The target is large ribosomal subunit protein uL22 from Brachyspira, a component of the ribosome; the sequence used here may cover just one domain. Its binding site is a helical surface and the strands beside it, where positively charged side chains mingle with nonpolar ones.

Target sequence: MDYKVKVRYLRIGRRKVARLLPFVKGEYVNHAISNLATMPQMSSVVLRKAIKSGIANAIFQSRNINPDTLWVKTAFVDKAPTLKRIRAASRGSADPILKRLSHITIILSDDKKPEKKKLKAKSAKTEEAPKAAEV

Starting design, an 82-residue minibinder: SYVIDEIIEELERIIPQVPENFAKVLKMAIEELEEAKHNDDPDVDLEAVIDMLEQIVDYMKPKYKRKVKRIIRMLEEFIENN

All structures and binding outcomes here are computed, and none has been measured. Each design makes one swap in the best design so far and is compared with it.

## Design 1: position 21

What does glycine in place of the binder's Asn21 do?

Prediction: Binding is reduced. Asn21, in the binder's second helix, lies against the target's Phe60 and hydrogen-bonds to its backbone. Glycine has no side chain for either job and can loosen a helix, which may be why no reliable complex emerges. Asn21 stays.

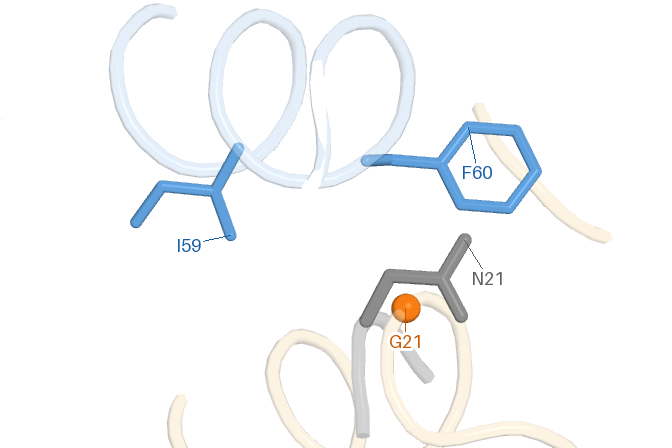
Glycine in place of Asn21 near target Ile59 and Phe60, with the old side chain gray, the new residue orange and the target's residues blue. Each close-up shows one of several predicted models, with close polar atoms joined by dashes; a bond that most other predictions lack is treated as absent in the text.

## Design 2: position 47

How does leucine in place of Glu47, in the binder's third helix, fare?

Prediction: This is a predicted gain. Glu47 only grazes the target's Arg8 and Leu10, whereas leucine settles against Leu10, probably a better match for that nonpolar side chain. Elsewhere, binder Asp51 gains a hydrogen bond to target Ser53, while binder Asn21 and Gln55 lose their bonds to the target's backbone and binder Glu32 stops packing against target Lys49. Leu47 is carried forward.

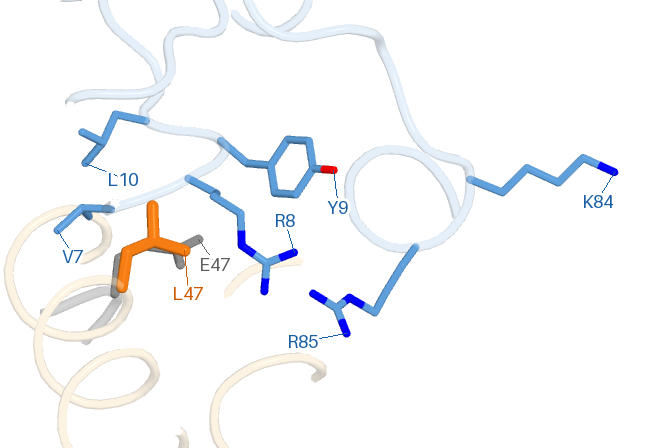
Leucine in place of Glu47, with target Val7, Arg8, Tyr9 and Leu10.

## Design 3: position 21

What happens with tyrosine in place of the binder's Asn21?

Prediction: The design is less likely to bind, by the model. Asn21 still rests on the target's Phe60, but with tyrosine the binder cannot be placed with confidence. Since glycine also loses ground, this spot may suit a modest polar side chain. The swap is dropped.

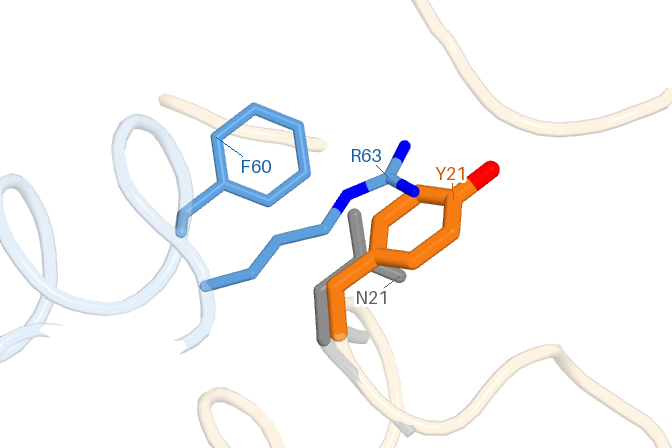
Tyrosine in place of Asn21, with target Phe60 and Arg63.

## Design 4: position 44

What is the effect of methionine in place of the binder's Val44?

Prediction: Binding is expected to weaken. Val44, in the third helix, nestles among the target's Leu10, Val45, Val46 and Lys49. Methionine is also nonpolar, but its longer chain may fit this patch poorly, and the arrangement becomes uncertain. Valine is kept.

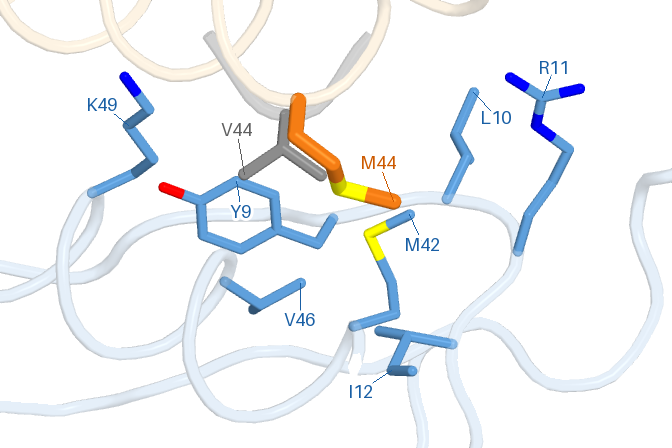
Methionine in place of Val44, with target Leu10, Val46 and Lys49.

## Design 5: position 32

How does the binder respond to tryptophan in place of Glu32?

Prediction: The result is a large predicted loss, with no dependable model of the complex. From the second helix, Glu32 forms salt bridges with the target's Lys49 and Lys52. Tryptophan removes the negative charge and adds bulk, and either could be costly. Glu32 stays.

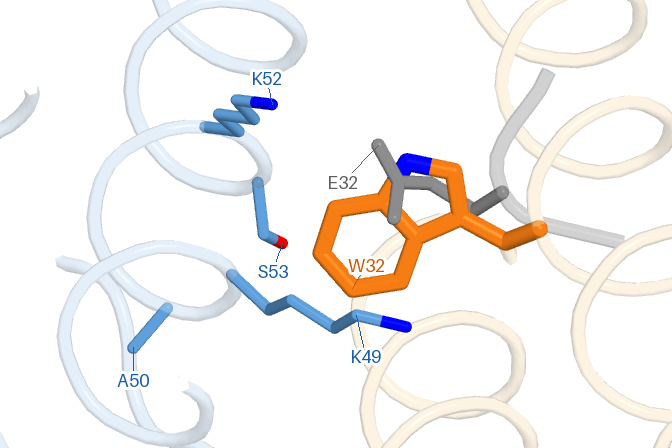
Tryptophan in place of Glu32, with target Lys49 and Lys52.

## Design 6: position 22

What comes of methionine in place of the binder's Phe22?

Prediction: Predicted binding is essentially unchanged. Both side chains reach from the second helix to the target's Phe60, so an aromatic ring seems unnecessary. Binder Asn21 regains its bond to the Phe60 backbone and touches target Arg63, while binder Val44 loses target Val45. The best design so far keeps Phe22.

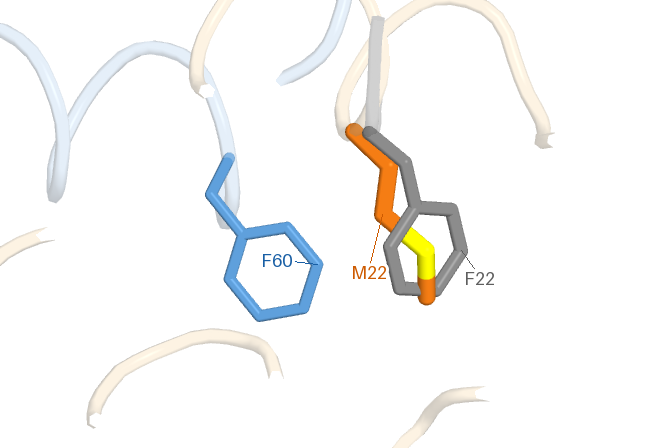
Methionine in place of Phe22, with target Phe60.

## Design 7: position 47

What does aspartate in place of the binder's Leu47 change?

Prediction: The model gives a loss in binding. Aspartate gives up the contact with the target's Leu10 and merely brushes Tyr9 and Arg11. Binder Asn21 and Gln55 recover their bonds to the target's backbone, and binder Asp51 loses its bond to target Ser53. Both acids tried here trail leucine, suggesting that covering Leu10 matters more than offering charge to nearby arginines. Leu47 remains.

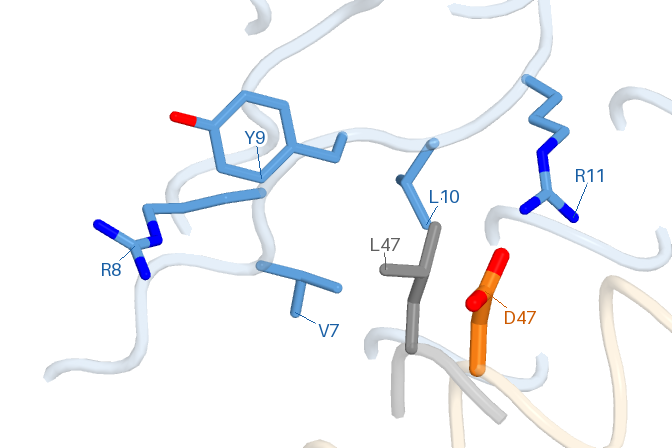
Aspartate in place of Leu47, with target Tyr9, Leu10 and Arg11.

## Design 8: position 51

How does methionine in place of the binder's Asp51 turn out?

Prediction: Predicted binding is greatly reduced. Asp51, in the third helix, hydrogen-bonds to the target's Ser53. Methionine is a poor hydrogen-bond partner and needs more room, which may explain why no convincing complex forms. It is not adopted.

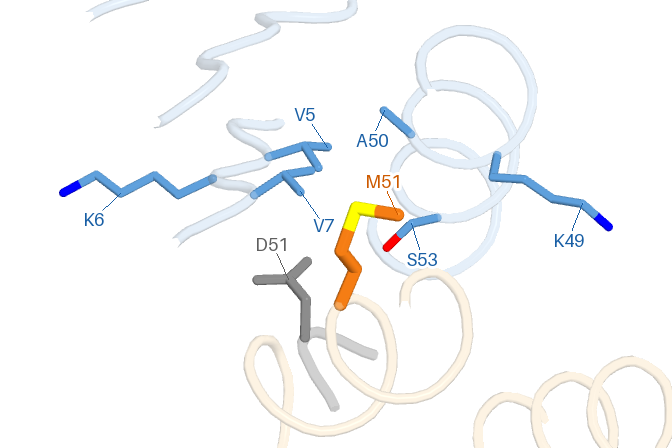
Methionine in place of Asp51, with target Val7 and Ser53.

## Design 9: position 35

What follows from asparagine in place of the binder's Glu35?

Prediction: By the model, this design is far less likely to bind. Glu35, on the second helix, pairs with the target's Lys49 and Lys52. Asparagine is shorter and neutral, and it leaves the binder's position unresolved. As at Glu32, those lysines appear to need an acidic partner. Glu35 is retained.

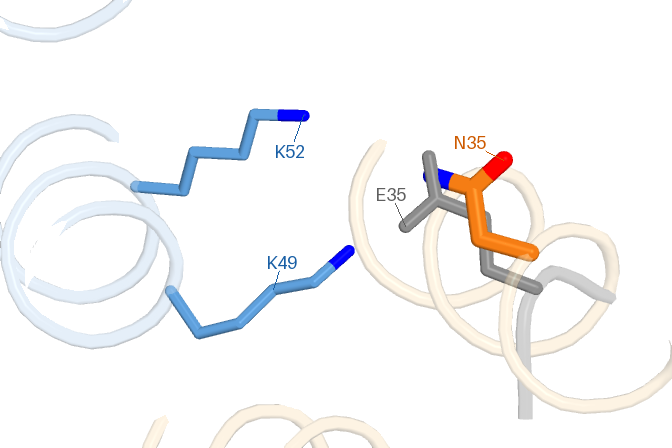
Asparagine in place of Glu35, with target Lys49 and Lys52.

## Design 10: position 22

How does histidine in place of the binder's Phe22 compare?

Prediction: It brings a predicted loss. Histidine still lies against the target's Phe60, and binder Asn21 regains its backbone bond there, so the contacts alone do not explain the result. Given that methionine is tolerated, histidine may simply be too polar. Phe22 stays.

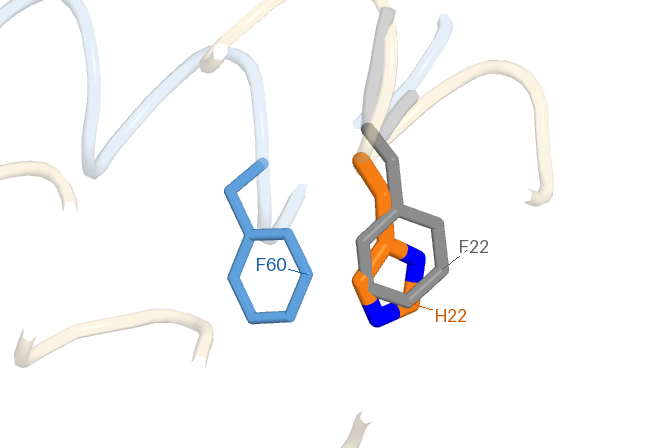
Histidine in place of Phe22, with target Phe60.

## Design 11: position 59

What happens with leucine in place of the binder's Tyr59?

Prediction: Computed binding drops sharply. Tyr59 meets the target's Phe60 from the third helix, and with leucine there is no trustworthy placement. A smaller side chain may be unable to replace the broad aromatic surface. Tyrosine is kept.

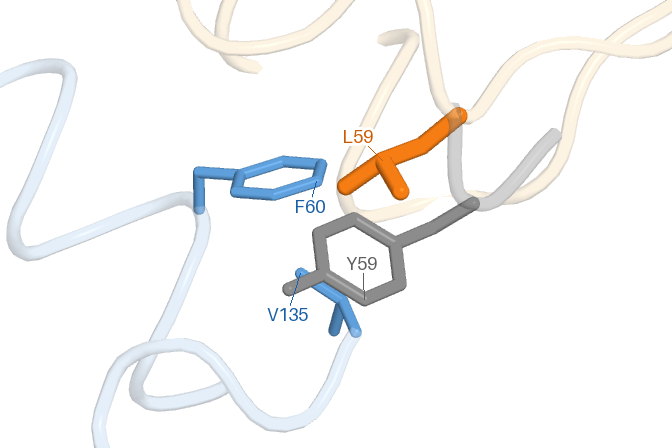
Leucine in place of Tyr59, with target Phe60 and Val135.

## Design 12: position 48

What is the effect of threonine in place of the binder's Ala48?

Prediction: Predicted binding is greatly improved. Both residues sit in the third helix against the target's Lys49, and the only other change is that binder Val44 loses target Val45. The contacts do not account for the gain, though the slightly larger threonine may fill the space more snugly. Thr48 joins Leu47 in the best design so far.

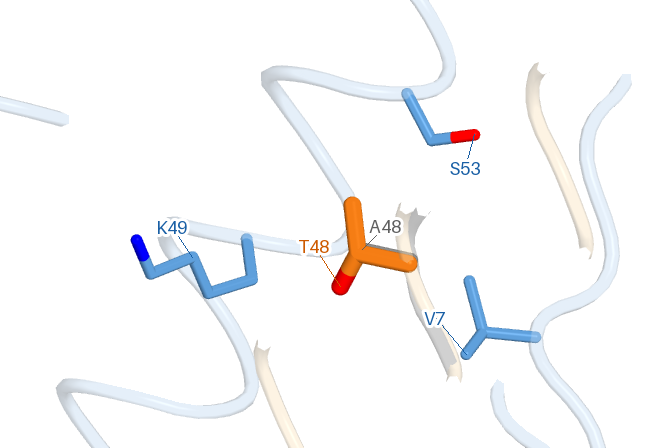
Threonine in place of Ala48, with target Val7, Lys49 and Ser53.

## Design 13: position 56

How does the binder fare with histidine in place of Ile56?

Prediction: The predicted loss is large. Ile56, in the third helix, is another nonpolar partner of the target's Phe60. A flat, polar ring probably disturbs that close fit, and the model finds no clear way to seat the binder. The swap is set aside.

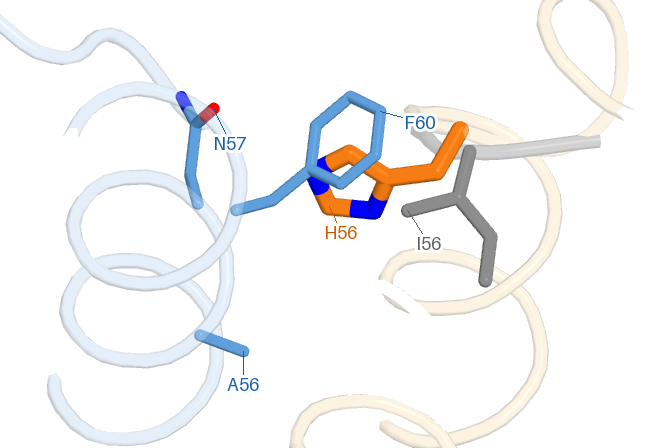
Histidine in place of Ile56, laid onto the earlier design's pose, with target Ala56, Asn57 and Phe60.

## Design 14: position 44

What does glutamate in place of the binder's Val44 do?

Prediction: Binding is predicted to fall steeply, and the complex becomes uncertain. Val44 touches the target's Leu10, Val46 and Lys49. Despite that lysine, the patch is largely nonpolar and would be a costly place to bury a charge. Methionine also does worse than valine, so compact shape probably matters too. Val44 stays.

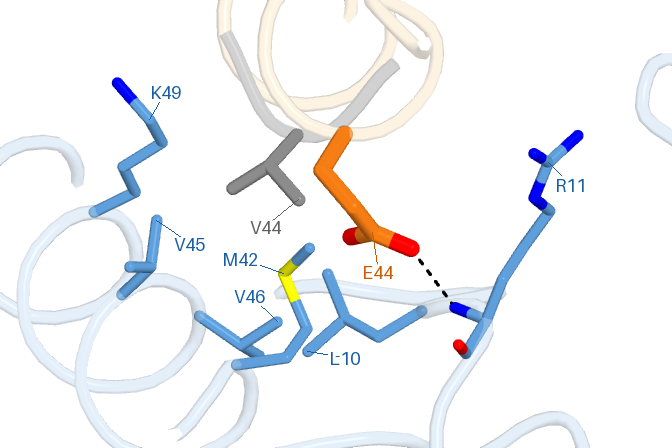
Glutamate in place of Val44, with target Leu10, Val46 and Lys49.

## Design 15: position 51

What comes of serine in place of the binder's Asp51?

Prediction: The design is much more likely to bind, by the model. Serine keeps aspartate's contact with the target's Val7 and its hydrogen bond to Ser53, and adds a bond to the backbone of Lys6. Binder Gln55 regains its bond to the Ser53 backbone, while binder Met28 loses target Ile55. Taken with the methionine result, this suggests a tight space best served by a small hydrogen-bonding group. Ser51 is carried forward.

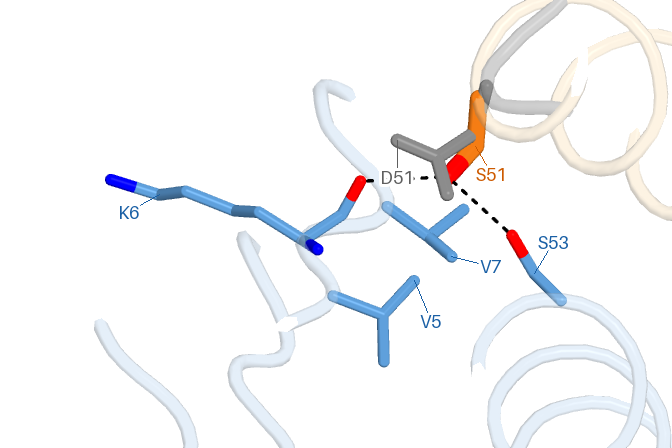
Serine in place of Asp51, with target Lys6, Val7 and Ser53.

## Design 16: position 80

What changes with glutamine in place of the binder's Glu80?

Prediction: Predicted binding stays about level. Glu80, in the fourth helix, leans on the target's Ile86, whereas glutamine only skims Arg85. Neither the charge nor that contact seems important, and Glu80 is kept.

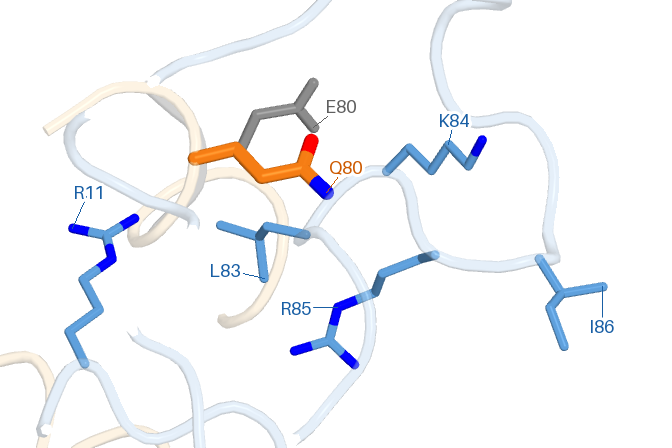
Glutamine in place of Glu80, with target Arg85 and Ile86.

## Design 17: position 80

How does leucine in place of the binder's Glu80 compare?

Prediction: The model sees little difference in binding. Leucine rests on the target's Ile86 as glutamate does. Acidic, neutral polar and nonpolar residues all fare alike, so this position probably contributes little. Glu80 remains.

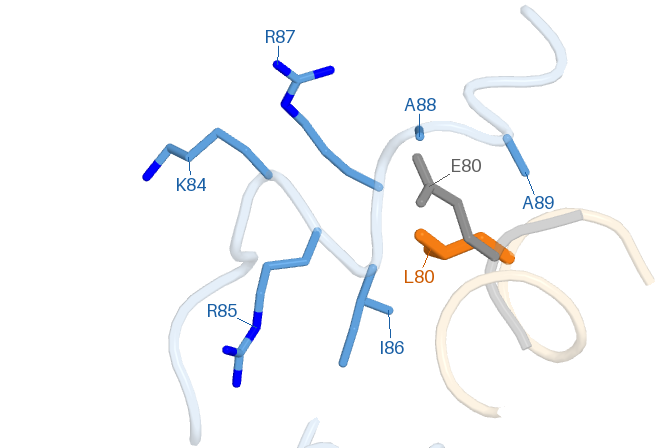
Leucine in place of Glu80, with target Lys84, Arg85 and Ile86.

## The overall result

The best design overall is design 15, with leucine in place of Glu47, threonine in place of Ala48 and serine in place of Asp51. It shows a large predicted gain over the start, and its interface is modelled with confidence.

Final sequence: SYVIDEIIEELERIIPQVPENFAKVLKMAIEELEEAKHNDDPDVDLLTVISMLEQIVDYMKPKYKRKVKRIIRMLEEFIENN

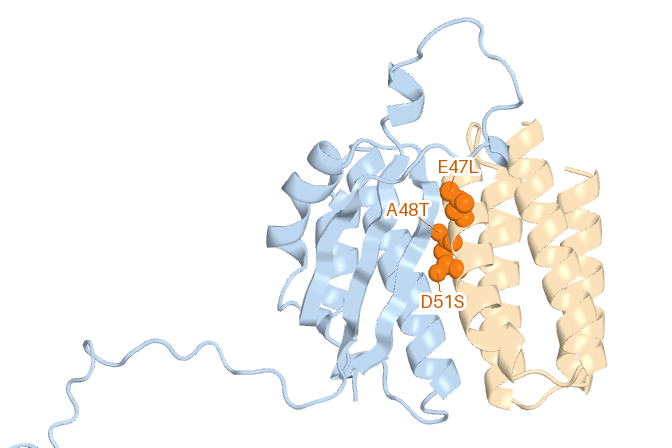
The whole final complex, with the target pale blue, the binder pale orange and the side chains that differ from the start as orange spheres.

## What this target wants

The predictions favor a binder whose second and third helices surround the target's Phe60, using Asn21, Ile56, Tyr59 and a nonpolar residue at 22, either phenylalanine or methionine. They favor keeping binder Glu32 and Glu35 opposite the target's Lys49 and Lys52. Along the third helix, they prefer compact valine at 44 and leucine at 47 to cover target Leu10, threonine at 48 against target Lys49, and serine at 51 to bridge target Ser53 and the Lys6 backbone. Binder Val25, Met28, Met52 and Gln55 also line the modelled interface but are untested, and position 80 appears tolerant.

The predictions argue against acids at binder positions 44 and 47, methionine at 44 or 51, histidine at 22 or 56, glycine or tyrosine at 21, leucine at 59, and giving up either glutamate that faces the lysines.